# Fitting a minibinder to a tetracyclin repressor-like domain

The surface this binder covers is built mostly from helices, with loops along its borders. It mixes aliphatic and aromatic side chains with a few polar and charged ones, and belongs to a Tetracyclin repressor-like C-terminal domain-containing protein from Actinomycetota.

Target sequence, possibly one domain of the protein: MLDSEQRRTFAALADVLIPASGPMPSATAAGVPEALIDQVLGYRPDLAETFAGAVASCAGQGPEAALDELAARRPDQFQALTLLTAGAYFLSPQVKSALPYDSPPRAAHDDTDAYVDMLVDVVERGFPTA

Starting minibinder, 87 residues: DEEVLEMIFRRLEAESESEREMARILYRVYKRYIDKLVAKLGKGFSEEERRRLMVKIALAFFKEVFKLFVEIEGMPIFKRLLENVER

Co-folded model of the target and the binder:
Amino acid sequence: MLDSEQRRTFAALADVLIPASGPMPSATAAGVPEALIDQVLGYRPDLAETFAGAVASCAGQGPEAALDELAARRPDQFQALTLLTAGAYFLSPQVKSALPYDSPPRAAHDDTDAYVDMLVDVVERGFPTA
Amino acid sequence: DEEVLEMIFRRLEAESESEREMARILYRVYKRYIDKLVAKLGKGFSEEERRRLMVKIALAFFKEVFKLFVEIEGMPIFKRLLENVER
């Protein structure tokens, strides 16, 4: 888990990598340095140490210069940083909403229909049917 | 810059606006670093040779991103793009 200083450092790096552009948000506006980066790290825990090292290597520097140095001297750290940043960005609901692509079926949540039915039942018992 | 993106779109067969926008975003993530690699590796290259090298480097980076998303979400758009880059 990243602490507050690490998240601030990462946020600056992420916005250099993915600035706002037309309808597309910046990495920070998309929520990348908050929950999304933690989610992607959960999928790739093998990269967590390398990612943390990348962020630490960039601390206390201008983010553009830090990324240039990282790419030149620690290509392993640079690759982990950029891969996970891009991964977190495309998980953002705001980004998915801005990209008109087909959504897959709800295969990952087999009980999603039962959950939805349960929510509807609660509303009907407490309130008029909408 | 625009020509490199068009070459990337053709190589990926990125025909939808969604696919093209994703490729633009990834290109922007890596653009500065592609330029630095080409400056080192492409000394003496013609402009066309430099653009081809830029495309190859970009697609190597994109491939890793597509692999990650096929693993995480299995979305058809990423699977299609991954298959195209691997051809």

Every structure and outcome here is a computed prediction, with no binding measurement behind it. The candidates form a ranked series of variants, each made from the best design so far and compared with it. Substitutions always refer to the binder and carry forward only where stated. The modelled pose shifts in every candidate, so contacts can also change far from a substitution.

## Helix 2 and its neighbours

What does p.Glu21Tyr + p.Glu64Lys do to the starting design? The binder's Glu21, in helix 2, rests against target Met24 and Leu99, while its Glu64, in helix 3, only grazes target Leu83.

The candidate underperforms the start in silico. Tyr21 keeps the same partners, and Lys64 brushes target Gln79 and Leu83. These contacts do not explain the decline, and neither substitution can be blamed alone.

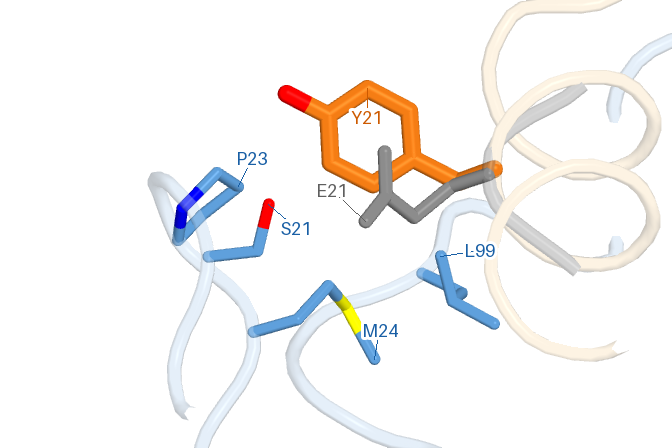
The p.Glu21Tyr site, with the old side chain in gray, the new one in orange, and target Ser21, Pro23, Met24 and Leu99 in blue. These views use one predicted model apiece and draw its polar contacts as dashes; the text follows the consensus of the predictions, so the two can differ.

How does p.Tyr33Arg fare? Farther along helix 2, the binder's tyrosine lies against target Leu67, Ala71 and Phe78.

Arginine outperforms tyrosine in silico and is carried forward. It keeps target Phe78, reaches Pro75 and hydrogen-bonds to the backbone of Ala71. A long, flexible side chain may follow this patch better than a rigid ring does.

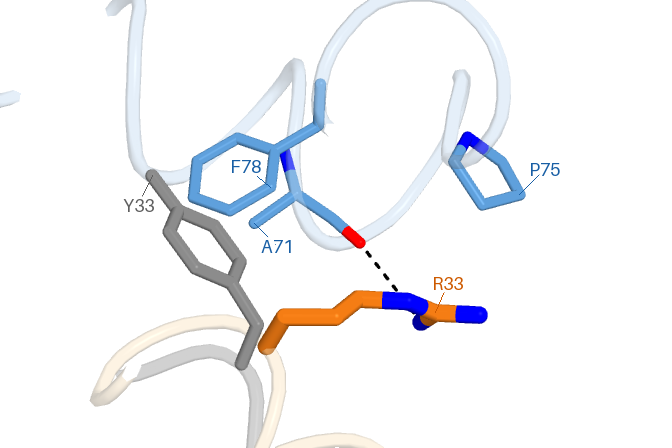
The p.Tyr33Arg site beside target Ala71, Pro75 and Phe78.

What follows from p.Ser18Gly + p.Lys36Val, at opposite ends of helix 2? The binder's Ser18 touches target Leu99 and hydrogen-bonds to the backbone of Pro100, and its Lys36 meets target Ala72.

In silico, the pair outperforms the best design so far, and both substitutions are kept. Gly18 makes a backbone-to-backbone hydrogen bond with target Pro100, while Val36 stays on target Ala72. Glycine may let the main chains approach, and valine may suit a small nonpolar partner, but their contributions cannot be separated.

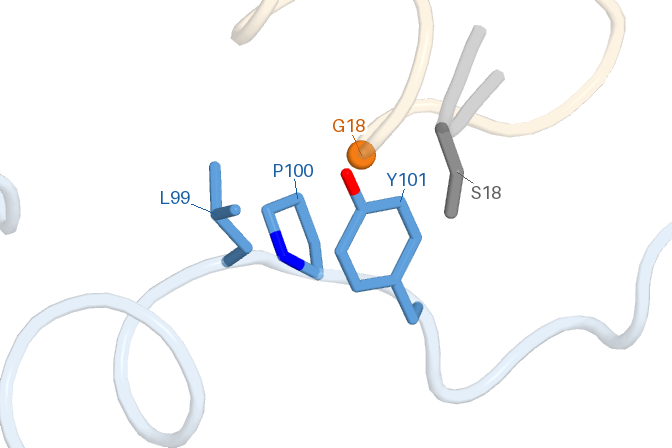
The p.Ser18Gly site with target Leu99, Pro100 and Tyr101.

What happens with p.Ile25Phe? This helix 2 isoleucine nestles among target Ile18, Met24, Tyr89 and Phe90.

The substitution underperforms in silico. The ring picks up target Ser21 but loses Phe90, and the binder's Gly18 loses its hydrogen bond to target Pro100. The site probably accommodates a compact, branched side chain more easily than a broad ring.

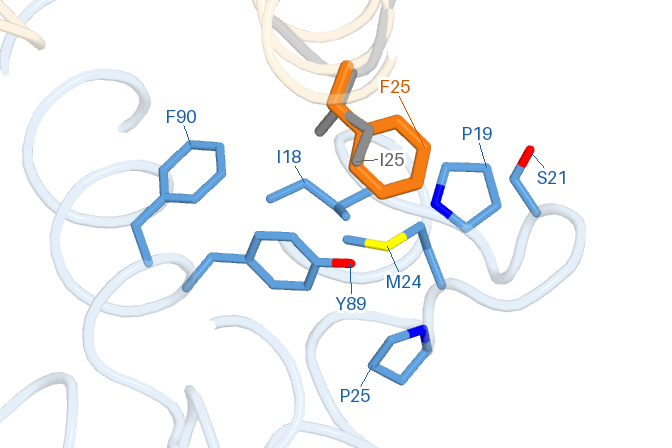
The p.Ile25Phe site among target Ile18, Ser21, Met24, Tyr89 and Phe90.

## The rim of the interface

Where does p.Glu13Asp + p.Leu68Phe + p.Arg80Tyr + p.Asn84Ala rank? The binder's Leu68, in helix 3, contacts target Arg44 and Leu83. Its loop residue Glu13 and helix 4 residues Arg80 and Asn84 have no lasting partners.

This candidate is about level with the best design so far in silico. Phe68 meets target Val40, Tyr43, Arg44 and Gly87, and Tyr80 hydrogen-bonds to target Arg106; the other two stay free. The binder's Gly18 loses its hydrogen bond, so gains and losses may cancel.

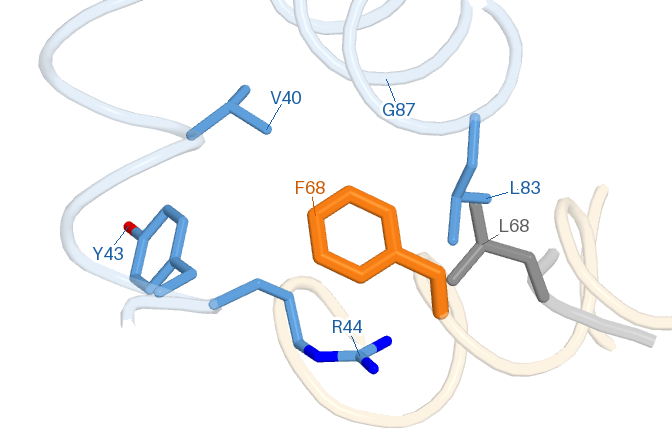
The p.Leu68Phe site with target Val40, Tyr43, Arg44, Leu83 and Gly87.

What is the effect of p.Glu13Asn alone? The binder's loop glutamate makes no consistent contact with the target.

The computed standing is essentially unchanged. Asparagine finds no steady partner either, which probably explains why removing the charge matters little.

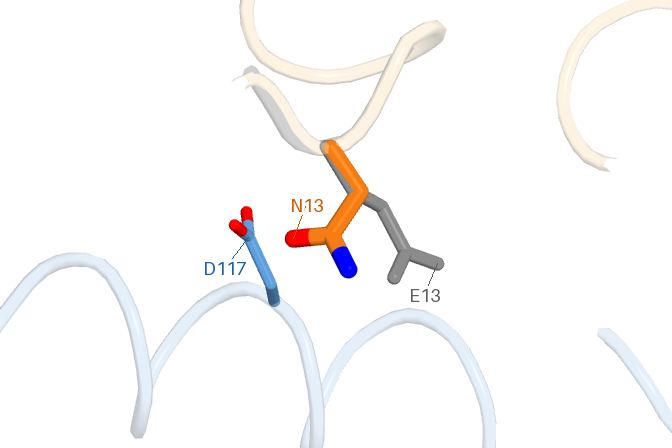
The p.Glu13Asn site, shown with target Asp117.

How does p.Arg11Met + p.Glu13Tyr + p.Glu21Val + p.Pro76Lys compare? Of these binder residues, only Glu21 has steady partners, target Met24 and Leu99. Arg11 sits in helix 1, Glu13 in the loop and Pro76 in helix 4.

It roughly matches the best design so far in silico. Val21 keeps both partners and adds target Pro100, suggesting that this position does not need an acid. Met11 and Tyr13 remain unengaged, while Lys76 approaches target Lys96, where repulsion could offset a gain.

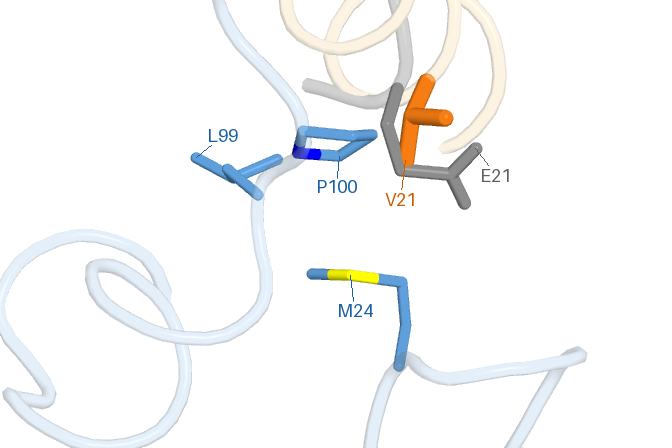
The p.Glu21Val site against target Met24, Leu99 and Pro100.

## Along helix 2 and the loop before it

What comes of p.Arg28Gly + p.Arg33Met? The binder's Arg28 leans on target Pro19. Its Arg33 contacts target Pro75 and Phe78 and hydrogen-bonds to the backbone of Ala71.

The pair neither outperforms nor underperforms in silico. Gly28 merely skims target Leu17, while Met33 lies against target Ala71, Pro75 and Phe78 without the hydrogen bond. Flexible packing, which methionine and arginine both offer, may therefore matter more than that bond.

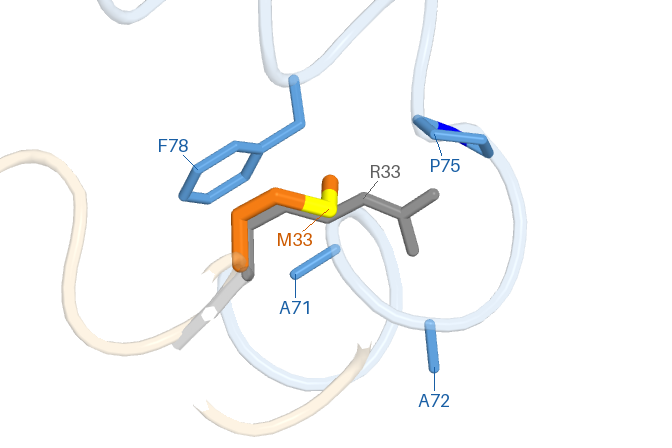
The p.Arg33Met site beside target Ala71, Ala72, Pro75 and Phe78.

What does p.Ser16Thr bring? This binder loop serine makes only glancing contact with target Tyr101 and Ser103.

The two designs perform about equally in silico. Threonine settles against target Ser103, but an extra methyl group at the edge probably buries too little surface to matter.

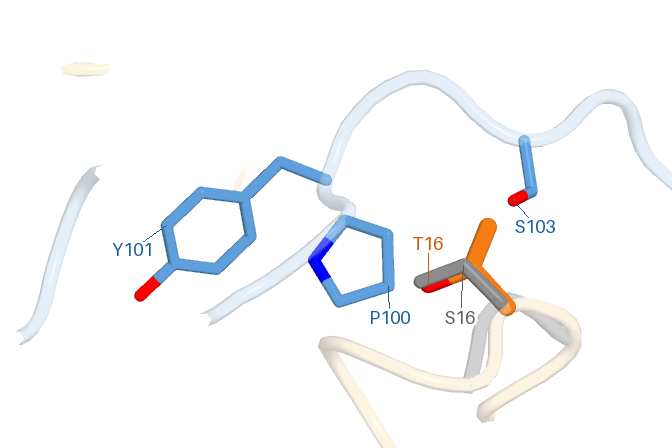
The p.Ser16Thr site near target Pro100, Tyr101 and Ser103.

How does the design respond to p.Met22Ile? The helix 2 methionine rests on target Phe90.

Its predicted performance holds steady. Isoleucine retains target Phe90 and adds Leu99, so either nonpolar side chain appears able to cover this spot.

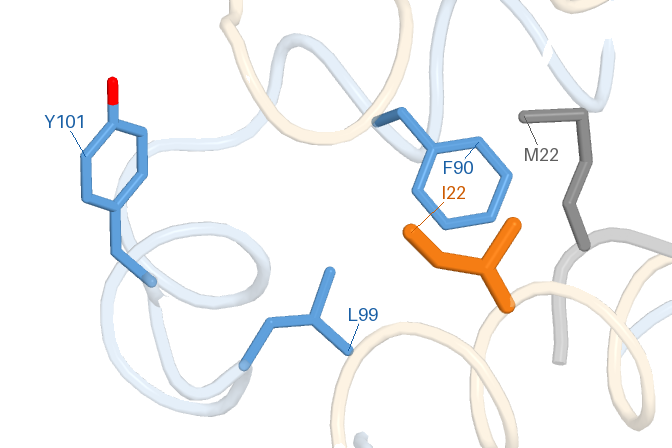
The p.Met22Ile site with target Phe90, Leu99 and Tyr101.

What about p.Arg32Ala? The binder's arginine lies along target Leu67 and Phe78 and forms a salt bridge with Asp68.

The result in silico is a near tie. Alanine scarcely reaches target Asp68, Ala71 and Phe78, while the binder's Arg33 gains packing against target Ala71. The salt bridge may be worth little, as is common where water competes for charges, or the neighbour may compensate.

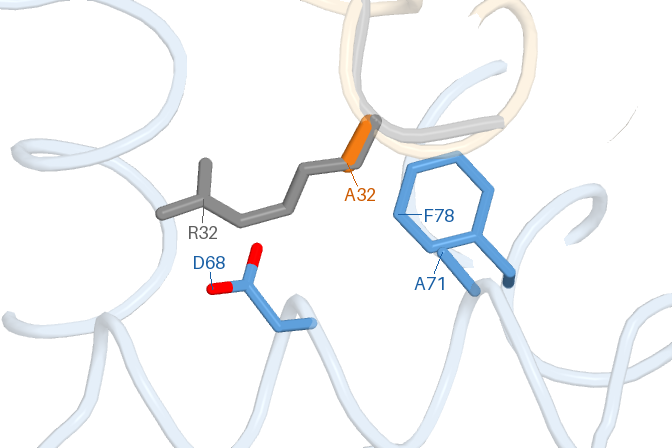
The p.Arg32Ala site facing target Asp68, Ala71 and Phe78.

## The middle of the interface

What results from p.Ile25Lys + p.Tyr30Arg + p.Phe61Ile + p.Phe69Tyr? In binder helix 2, Ile25 contacts target Ile18, Met24, Tyr89 and Phe90, and Tyr30 meets target Thr82. In helix 3, Phe61 touches target Gln79, and Phe69 covers target Gly87, Phe90 and Leu91.

This candidate underperforms by a wide margin in silico. Lys25 keeps the same neighbours, Arg30 makes only faint contacts, and Ile61 has no steady partner. Tyr69 hydrogen-bonds to the backbone of target Ala86 and Gly87 but loses Leu91. Placing lysine's charge in nonpolar surroundings is a plausible cost, though any of the four could contribute.

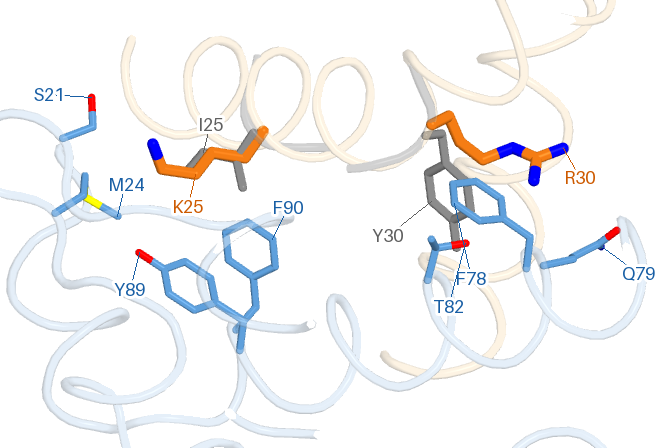
The p.Ile25Lys + p.Tyr30Arg sites with target Met24, Phe78, Gln79, Thr82, Tyr89 and Phe90.

How does p.Ile25Leu + p.Val36Ala perform? The binder's Ile25 sits in the cluster just described, and its Val36 touches target Ala72.

In silico it greatly underperforms the best design so far. Leu25 holds target Ile18 and Tyr89 but loses Met24 and Phe90. Ala36 has no lasting contact, and the binder's Gly18 hydrogen bond disappears. Leucine and isoleucine differ only in branching, so shape may matter at position 25, although the shortened residue 36 could share responsibility.

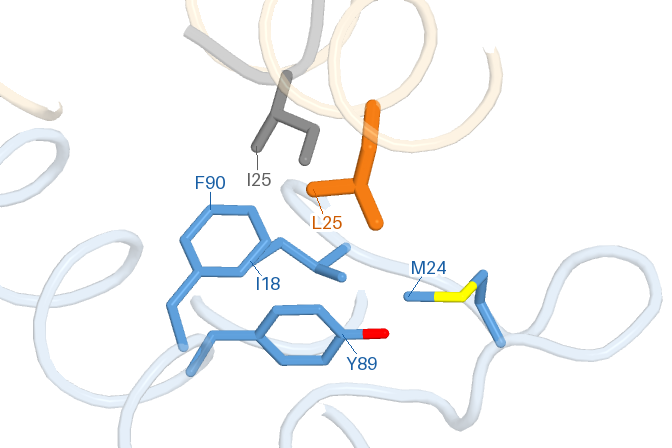
The p.Ile25Leu site among target Ile18, Met24, Tyr89 and Phe90.

Where does p.Arg28Ile + p.Val29His + p.Arg33Trp + p.Pro76Tyr stand? The binder's Arg28 touches target Pro19, its Val29 sits against target Leu17, Ile18 and Thr82, and its Arg33 spans target Ala71, Pro75 and Phe78. Its Pro76 has no regular partner.

The combination underperforms heavily in silico. His29 keeps valine's neighbours, adding target Thr85 and a hydrogen bond to the backbone of Thr82. Trp33 retains only target Phe78, Ile28 stays on target Pro19, and Tyr76 grazes target Pro104. Binder residues 25, 32 and 36 all lose contacts, suggesting that the new rings in helix 2 disturb its seating.

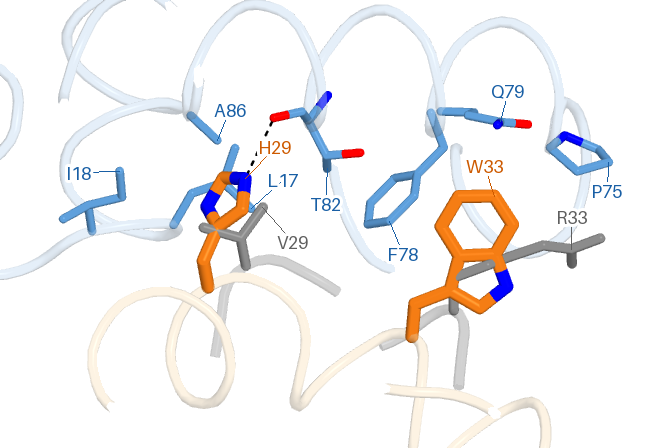
The p.Val29His + p.Arg33Trp sites with target Leu17, Ile18, Pro75, Phe78 and Thr82.

## The face of helix 3

What does p.Ala58Thr + p.Val65Phe + p.Phe69Met + p.Ile77Tyr do? In binder helix 3, Ala58 has no steady contact, Val65 meets target Leu83 and Ala86, and Phe69 covers target Gly87, Phe90 and Leu91. In helix 4, Ile77 touches target Tyr101.

The candidate outperforms the best design so far in silico, and all four substitutions carry forward. Phe65 keeps valine's partners and extends to target Phe90. Met69 and Tyr77 preserve their predecessors' contacts, and Thr58 remains free. A larger residue at 65 beside a more pliable one at 69 may fill the space better, but no substitution is tested alone.

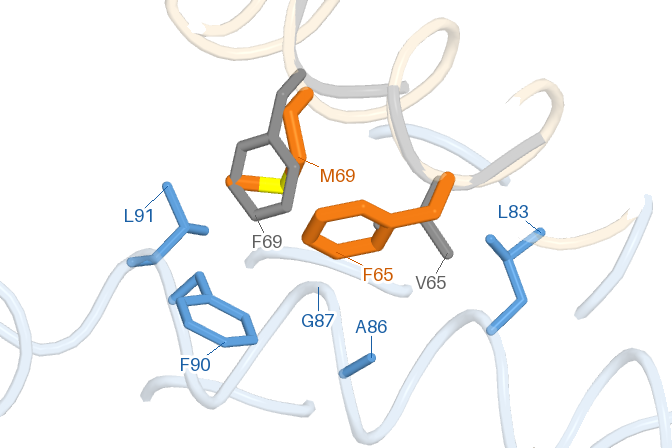
The p.Val65Phe + p.Phe69Met sites over target Leu83, Ala86, Gly87, Phe90 and Leu91.

What happens with p.Met22Tyr + p.Phe65Thr? Both binder residues contact target Phe90, and Phe65 also covers target Leu83 and Ala86.

Together they underperform in silico. Tyr22 touches target Phe90 and Leu99, as isoleucine does at that position. Thr65 loses target Phe90 and hardly reaches Leu83 and Ala86. Lost nonpolar packing at 65 is a likely cause, though tyrosine's bulk may also count.

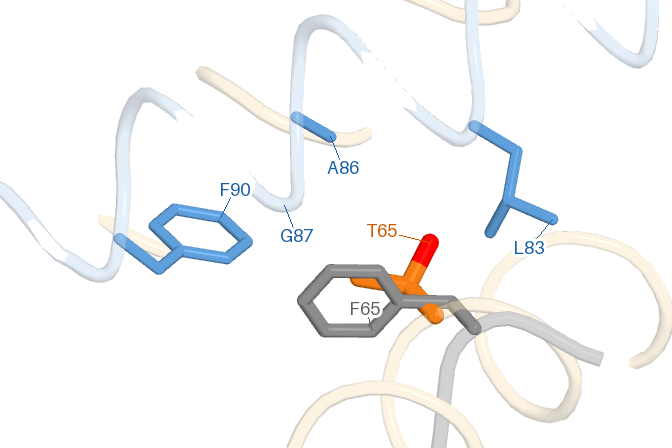
The p.Phe65Thr site with target Leu83, Ala86, Gly87 and Phe90.

How does p.Leu68Phe fare by itself? The binder's leucine still lies against target Arg44 and Leu83.

It performs about as well as the best design so far in silico and is not kept. The ring adds target Val40, Leu84 and Gly87, and the binder's Glu15 gains a salt bridge with target Arg106. The extra contacts bring no clear predicted benefit, so leucine may already be sufficient.

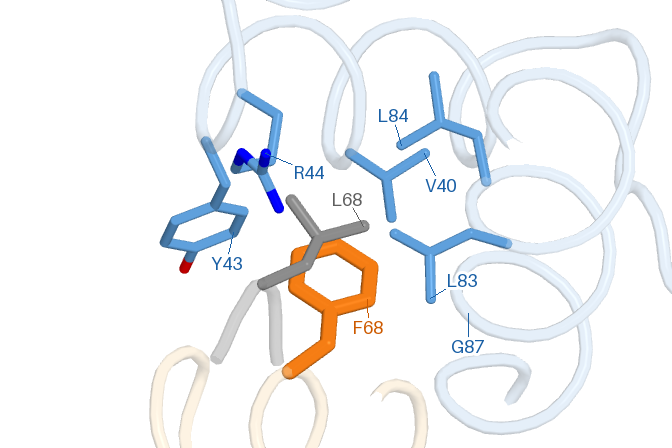
The p.Leu68Phe site among target Val40, Tyr43, Arg44, Leu83, Leu84 and Gly87.

## The interface as a whole

The best design overall carries p.Ser18Gly + p.Tyr33Arg + p.Lys36Val + p.Ala58Thr + p.Val65Phe + p.Phe69Met + p.Ile77Tyr. It far outperforms the start in silico, and its interface is predicted with confidence.

Its sequence: DEEVLEMIFRRLEAESEGEREMARILYRVYKRRIDVLVAKLGKGFSEEERRRLMVKITLAFFKEFFKLMVEIEGMPYFKRLLENVER

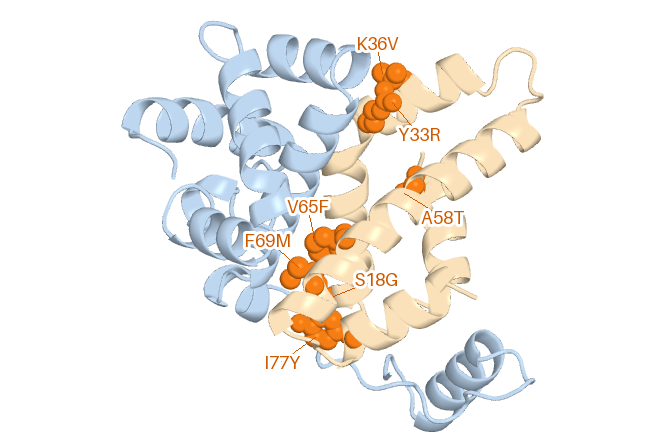
The whole complex, with the target in pale blue, the binder in pale orange and side chains that differ from the start as orange spheres.

The predictions favor a binder that surrounds target Phe90 with nonpolar side chains, here from binder positions 22, 25, 26, 65 and 69. Isoleucine is preferred at 25, where every candidate with a replacement underperforms, although only phenylalanine is tested alone. On helix 3, the favored combination has a large ring at 65 and methionine at 69.

Along binder helix 2, the models favor a long, flexible residue at 33, arginine or methionine, that reaches target Pro75 and Phe78. Valine is retained at 29, and glycine at 18 and valine at 36 are favored as a pair. Binder positions 13, 16, 32 and 68 tolerate the alternatives tried.

The predictions argue against aromatic rings at 25 and 33. Less certainly, because the substitutions come in groups, they also discourage charge or altered branching at 25, histidine at 29 and a small polar side chain at 65.